User: The target is a cold-shock DNA-binding family protein from Hyphomicrobiales, possibly a single domain of it, and the binder is a nanobody.

Target sequence: MTIGTVKFFNATKGFGFIQPDDGAADVFVHISAVERAGMRTIVEGQKLSFDVVRDNRSGKSAAENLQAA

Starting nanobody: DVQLVESGGGLVQPGGSLRLSCAASGFTFSRYAMGWFRQAPGKEREFIGAIERDGSDAYYAVSEKGRFTISRDNSKNTLYLQMNSLRPEDTAVYYCAALKDDDFDGGEGGIDYWGQGTLVTVSS

Co-folded model of the target and the binder:
């Protein structure tokens, strides 16, 4: 479980990036994860808690299990 | 084979300007939204901004608004980053990236291709 701040989100393109509070690399977020959390959208500057889910084979990571922080 | 090749980096004084280019080959450039990222010394990669596949709209991280401009020329398969009013904290390796435009594959990850990076040093 990680806390971070939405750095960018575009609901029309369906993606954004969250900046972790601990200074780790910015984490990709897809609009489907936002919708699964019961949110219509997220906005730049919004604080969220989330899990970073990584595919070890590709090295790609995304935010999942978003919650208001 | 897919290639993204950044160029235009170098040493520039604070307050200066620099234009980076990213030449694309090996894929259909005009079908991809494109993004710029940077990684400063001792830090992790951060998002700067992105541009629509047709160049109609660009989007920026809040901290970069007003200083950086993203553009593209699909006839030349080239992405640009114009950086103005540069500061020492803008020193980083700058990467271009291809962002998949086809619904970003259900959140599996958002970046299909990465460039090799070009170094920008802002120092007095």
């Amino acid at each position: 479980m990680t806390i971070g701040t939405v750095k960018f989100f575009n609901a029309t393109k369906g993606f954004g990036f969250i900046q972790p509070d601990d200074g780790a690399a910015d984490v990709f977020v897809h609009i489907s994860a936002v919708e699964r959390a019961g949110m219509r959208t997220i906005v730049e500057g919004q604080k969220l808690s989330f899990d970073v889910v990584r595919d070890n084979r590709s090295g790609k990571s995304a935010a999942e299990n978003l919650q208001a922080a | 084979d897919v290639q993204l090749v950044e160029s235009g980096g170098g040493l520039v004084q604070p307050g200066g300007s620099l234009r980076l280019s990213c030449a694309a080959s090996g894929f259909t450039f005009s079908r991809y939204a494109m993004g710029w990222f940077r990684q400063a010394p001792g830090k992790e990669r951060e998002f700067i901004g992105a541009i629509e596949r047709d160049g109609s709209d660009a989007y920026y991280a809040v901290s970069e608004k007003g200083r950086f401009t993203i553009s593209r020329d699909n006839s030349k398969n080239t992405l640009y980053l114009q950086m103005n009013s540069l500061r020492p904290e803008d020193t980083a390796v700058y990467y271009c990236a291809a962002l998949k435009d086809d619904d970003f594959d259900g959140g599996e990850g958002g970046i299909d291709y990465w460039g090799q990076g070009t170094l920008v040093t802002v120092s007095s």

What is the site like?

Expert: It centers on a sheet bearing the target's Phe8, Phe15 and Phe17, with polar and charged residues around them. In the binder's framework, Phe37 and Phe47 cover target Phe17, Phe47 also meets Phe8, and Glu46 pairs with target Lys7. From the binder's CDR2, Tyr59 rests on target Phe8 and Glu52 pairs with Lys13, while Leu99 and Phe104 of CDR3 reach target Phe15.

Numbering is sequential along each chain, with no antibody scheme. All structures and binding outcomes here are computed, and none has been tested by experiment.

User: The first trial combines Asp105Gly and Gly106Met in the binder's CDR3. What happens?

Expert: The pair gives a better predicted binder, which becomes the incumbent, the design that further mutations build on. Neither old residue has a lasting contact, nor does Gly105, but Met106 lies against target Phe15 and forms a backbone hydrogen bond to His30. Binder Glu108 also gains packing against target His30 and a hydrogen bond to Ser32. Methionine suits an aromatic surface, though its contribution cannot be separated from the glycine's.

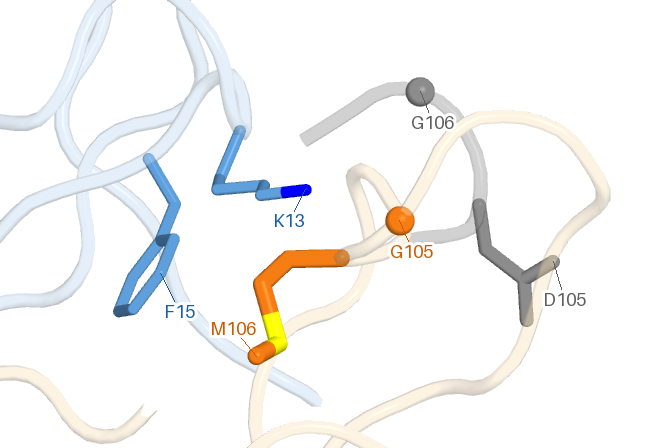
Asp105Gly and Gly106Met, with old side chains in gray, new in orange, and target Lys13 and Phe15 in blue. Only one of the repeated predictions is pictured each time, with dashes for its possible hydrogen bonds; the discussion ignores those that don't recur across predictions.

User: What about Met106Trp in the same loop?

Expert: It ranks lower, so methionine stays. The variant cannot be placed reliably on the target, leaving the fate of the Phe15 and His30 contacts unknown. A rigid indole may fit less easily than a flexible methionine.

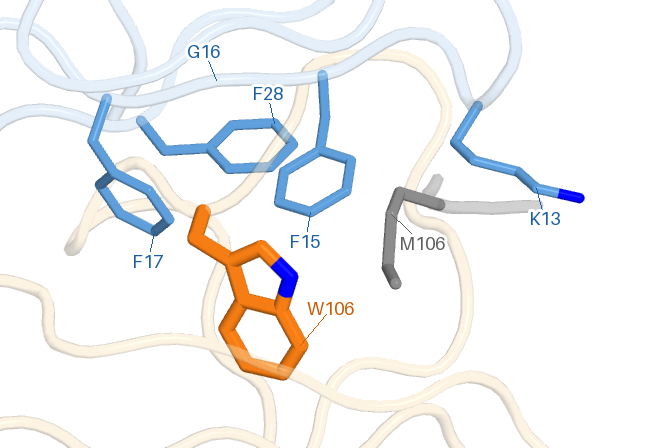
Met106Trp overlaid on the earlier pose, near target Phe15, Phe17 and Phe28.

User: How do Ala50Arg in CDR2 and Glu108Ala in CDR3 fare together?

Expert: They make a far poorer predicted binder and are dropped. In the incumbent, Ala50 grazes target Phe15, and Glu108 engages target His30 and Ser32. The variant has no dependable pose. A bulky charge beside a phenylalanine could be responsible, as could losing the glutamate.

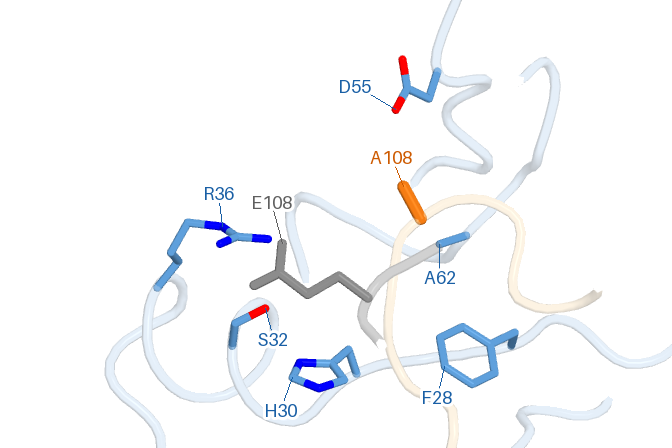
Glu108Ala overlaid on the earlier pose, near target Phe28, His30 and Ser32.

User: And Gly105Leu in CDR3?

Expert: This trial ranks lower, and glycine remains. Gly105 has no persistent contact and the leucine variant's placement is uncertain, so contacts do not explain the result. The loop may benefit from glycine's backbone freedom.

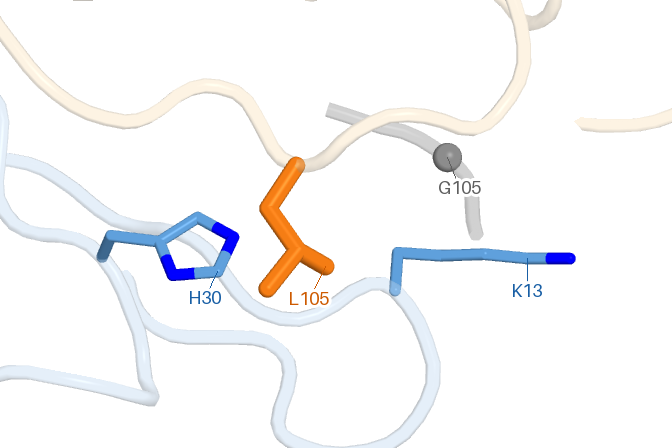
Gly105Leu superimposed on the earlier pose, with target Lys13 and His30.

User: What does Asp112Met do, near the end of CDR3?

Expert: It ranks far lower and is discarded. Asp112 lies against target Lys60 and forms a salt bridge with it. No reliable pose emerges for the variant, but neutral methionine cannot supply that charge pair, a likely reason for the drop.

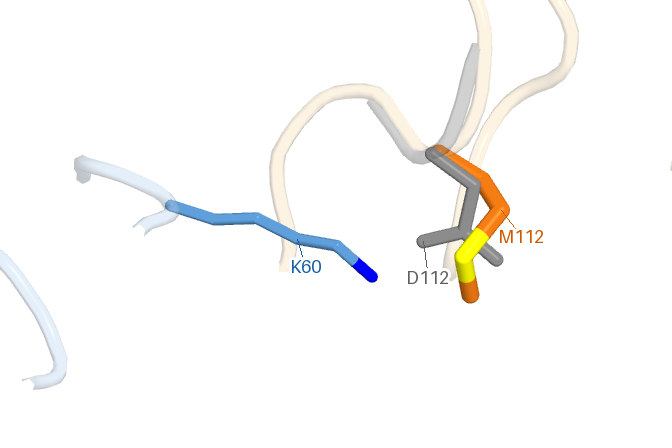
Asp112Met overlaid on the earlier pose, beside target Lys60.

User: And next door, Ile111Asp?

Expert: The result is a poorer predicted binder, so isoleucine is kept. Ile111 sits against target Phe17. The variant's arrangement is unresolved, though a carboxylate would be expected to suit that nonpolar ring less well than a hydrocarbon does.

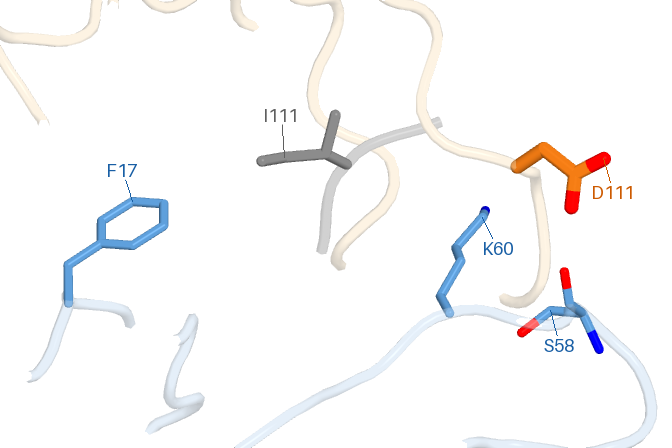
Ile111Asp superimposed on the earlier pose, with target Phe17, Ser58 and Lys60.

User: How does Tyr59Arg in CDR2 compare?

Expert: It ranks far lower than the incumbent, which stands. Tyr59 spreads across target Phe8, Asn10 and Lys13, whereas the arginine variant has no trustworthy placement. Giving up an aromatic partner for Phe8 and bringing positive charge near Lys13 could both hurt.

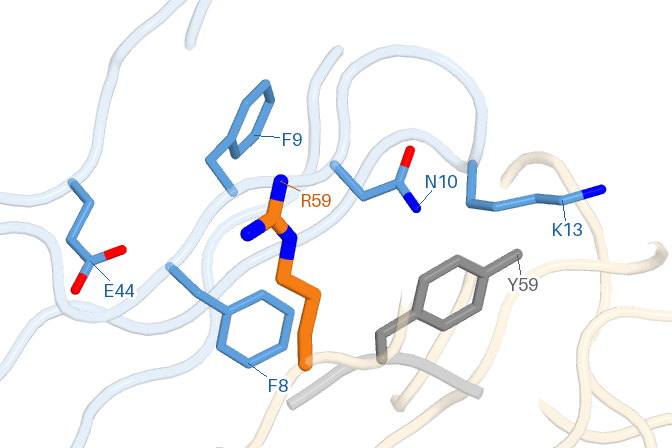
Tyr59Arg with target Phe8, Asn10 and Lys13.

User: What comes of Ala50Ile, also in CDR2?

Expert: This is a better predicted binder and the new incumbent. Where alanine only brushes target Phe15, isoleucine nestles against both Phe8 and Phe15, plausibly filling spare hydrophobic space. Meanwhile, target Lys13 switches its salt bridge from binder Glu52 to Asp101.

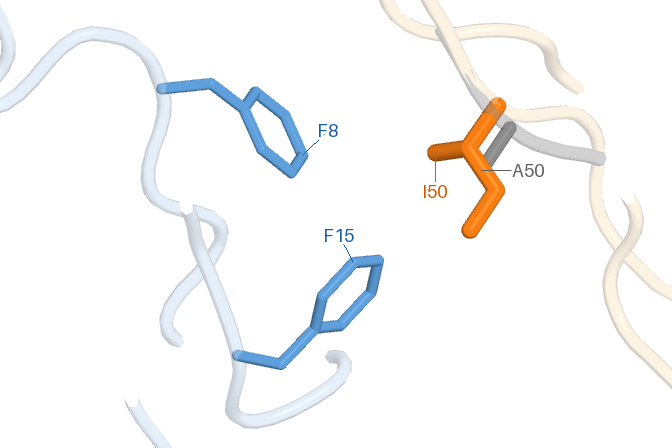
Ala50Ile with target Phe8 and Phe15.

User: What about Met106Asp with Gly109Met, both in CDR3?

Expert: Together they rank far lower, and neither is retained. Asp106 loses methionine's contacts with target Phe15 and His30. Gly109 skims target Phe28, Lys60 and Ser61, and Met109 merely skims the first two. Binder Glu108 stops packing against His30, although Glu52 regains its bridge to target Lys13. Losing nonpolar contact with Phe15 is a plausible cost, but either mutation could be responsible.

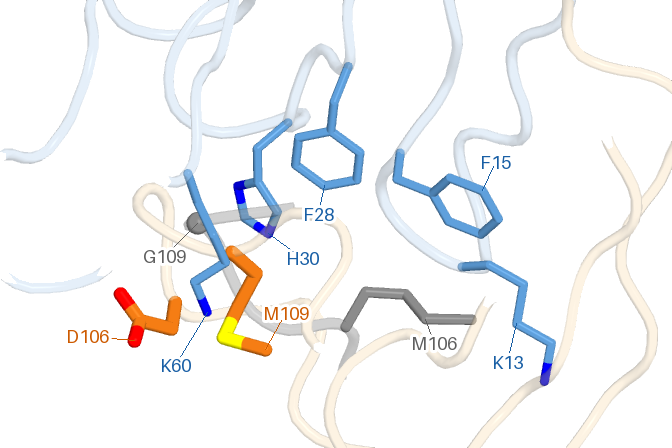
Met106Asp and Gly109Met with target Phe15, Phe28, His30 and Lys60.

User: How does Phe104Glu in CDR3 turn out?

Expert: It ranks higher and is carried forward. Phe104 touches the target in the starting design but has no stable contact by this stage, and glutamate makes none either. Binder Glu108 even loses its hydrogen bond to target Ser32, so the contacts do not account for the gain. Glutamate may simply suit a position facing solvent.

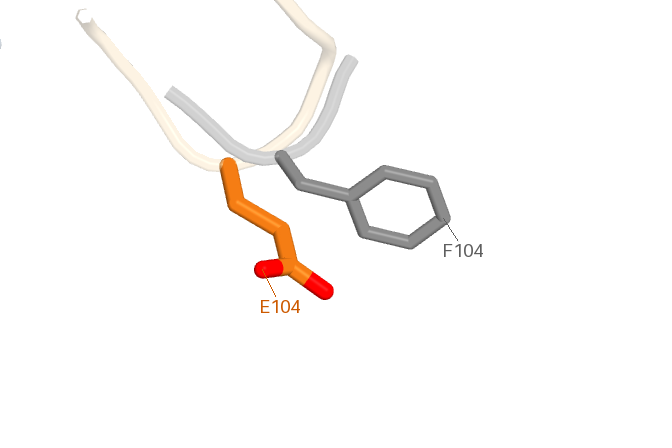
Phe104Glu, with no target residue close enough to be drawn.

User: And Asp101Gln, earlier in that loop?

Expert: The variant is a better predicted binder and takes over as incumbent. Asp101's salt bridge to target Lys13 gives way to a glancing touch from glutamine, while binder Glu52 recovers its own bridge to that lysine. Glu52 may be the more favorable partner, with a neutral residue at 101 no longer competing.

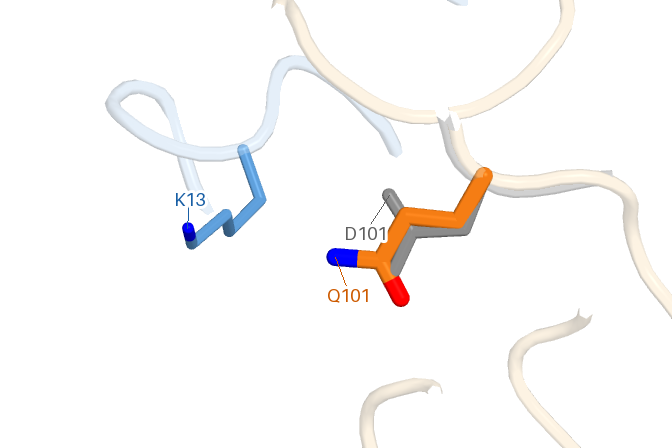
Asp101Gln beside target Lys13.

User: What is the effect of Asp112Leu in CDR3?

Expert: It yields a far poorer predicted binder, so aspartate stays. Leucine leans against target Lys60 but cannot form the salt bridge, and a new contact between binder Ile50 and target Phe17 does not compensate. Alongside the methionine result, this suggests that the negative charge is what matters here.

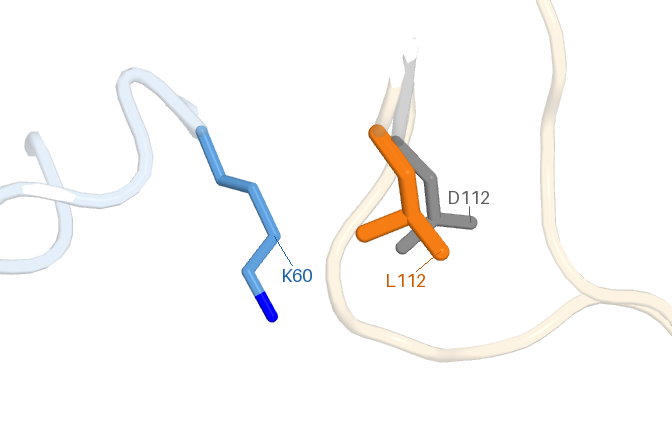
Asp112Leu beside target Lys60.

User: Where does Gly107Phe, in the middle of CDR3, rank?

Expert: Far lower, leaving the incumbent unchanged. Glycine lightly touches target Phe28 and His30. Phenylalanine instead presses against target Lys13 and Phe15, with backbone hydrogen bonds to Lys13 and His30. However, binder Met106 trades its Phe15 and His30 contacts for packing against Lys13, and Glu108 comes off His30. The new ring appears to displace a more favorable loop arrangement.

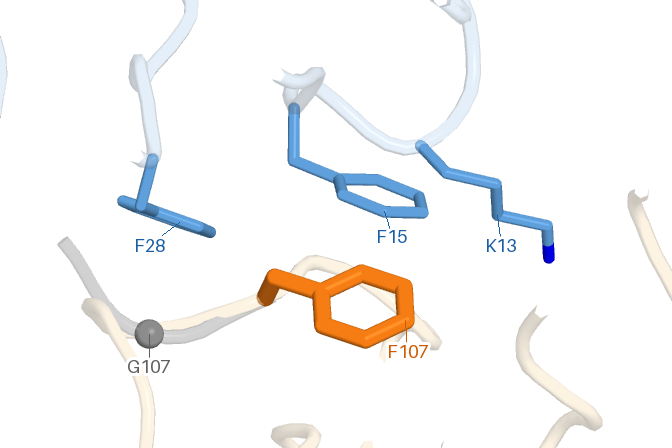
Gly107Phe with target Lys13, Phe15 and Phe28.

User: What happens with Met106Tyr and Ile111Gln together in CDR3?

Expert: That combination is a far poorer predicted binder and is set aside. It replaces the methionine on target Phe15 and His30 and the isoleucine on Phe17, and no clear pose results. Earlier single mutations make both a ring at 106 and polarity at 111 suspect, but this trial cannot apportion the loss.

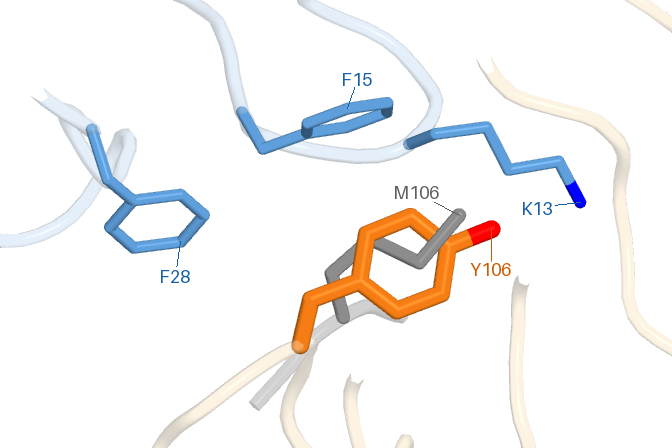
Met106Tyr overlaid on the earlier pose, near target Lys13, Phe15 and Phe28.

User: How about Gly110Met in CDR3?

Expert: It ranks far lower and is not adopted. Glycine just grazes target Phe28, Lys60 and Ser61, while methionine packs against Lys60, Ser61 and Ala62. The added packing does not explain the drop; perhaps the loop needs glycine to turn close to the target.

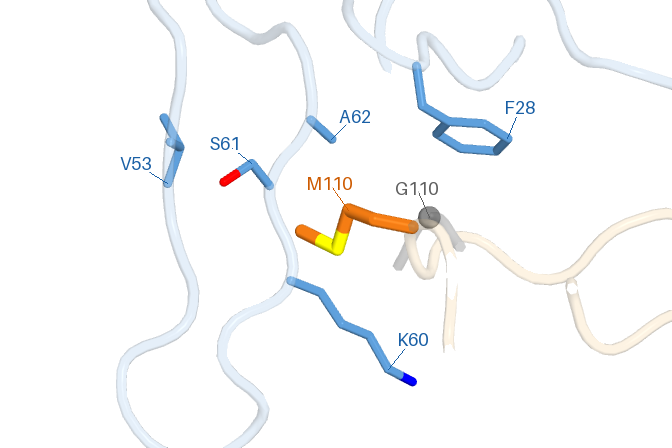
Gly110Met with target Phe28, Lys60, Ser61 and Ala62.

User: And Gly110Ser at the same position?

Expert: Serine also makes a far poorer predicted binder, so glycine is retained. The faint contacts become packing against target Phe28 and Lys60, plus a hydrogen bond to the backbone of Ser61. Since a small polar side chain and a long nonpolar one both lose, glycine's minimal size or unusual backbone angles probably matter more than extra contacts.

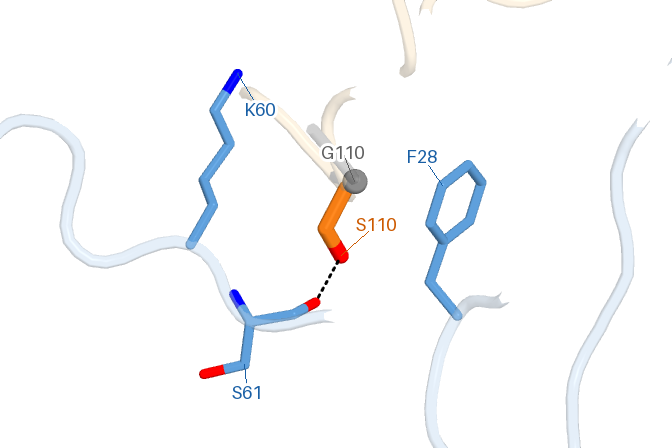
Gly110Ser with target Phe28, Lys60 and Ser61.

User: What does Ile111Ala do, one residue along?

Expert: It ranks lower, and the incumbent keeps isoleucine. Alanine gives up the packing against target Phe17 and only brushes Lys60. With aspartate also ranking lower here, the position seems to need a nonpolar side chain large enough to reach the ring.

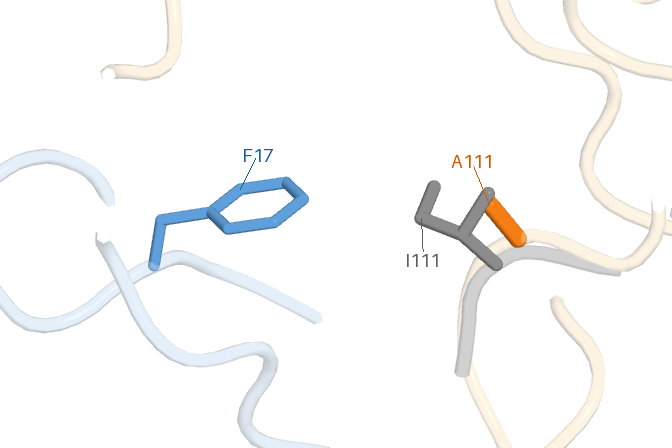
Ile111Ala beside target Phe17.

User: Which design is best overall?

Expert: The incumbent carrying Ala50Ile, Asp101Gln, Phe104Glu, Asp105Gly and Gly106Met. It is a far better predicted binder than the starting nanobody, and its interface is modeled with confidence.

Final sequence: DVQLVESGGGLVQPGGSLRLSCAASGFTFSRYAMGWFRQAPGKEREFIGIIERDGSDAYYAVSEKGRFTISRDNSKNTLYLQMNSLRPEDTAVYYCAALKQDDEGMGEGGIDYWGQGTLVTVSS

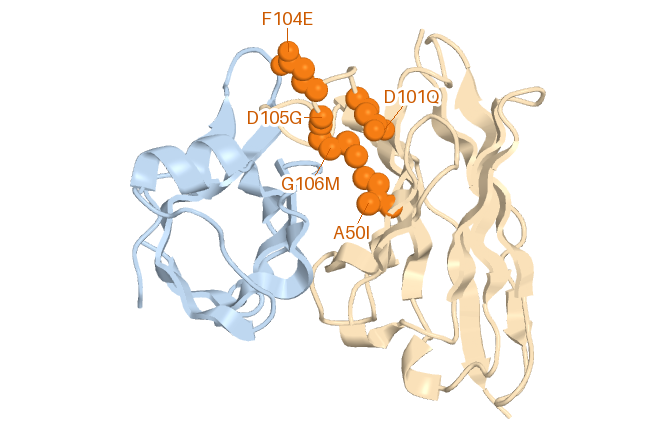
The final complex, with the target in pale blue, the binder in pale orange and side chains that differ from the start as orange spheres.

User: What does this target want from a binder?

Expert: The predictions favor fitted hydrophobic cover for its phenylalanines. Binder Ile50, Leu99 and Met106 gather on target Phe15, with Leu99 also reaching Phe28. Binder Phe37, Phe47 and Ile111 cover target Phe17, and Phe47 and Tyr59 cover Phe8. Among the residues tried, the preferences are isoleucine at 50 and 111, flexible methionine at 106 and aromatic tyrosine at 59.

Around that patch, they favor acidic partners for the target's lysines: binder Asp112 for Lys60, Glu52 for Lys13 and Glu46 for Lys7. Only the first of these is probed by direct mutation. Binder Glu108 rests on target His30, and the framework adds backbone hydrogen bonds to target Asp26. Within CDR3, the models prefer neutral glutamine at 101, glutamate at 104 and glycine at 105, 107 and 110.

They disfavor making 112 hydrophobic, shrinking or charging 111, putting arginine at 59, and placing large rings at 106 or 107. Replacing the glycine at 107 or 110 lowers predicted binding even when it adds contacts, so each new contact needs weighing against the loop arrangement it may disturb.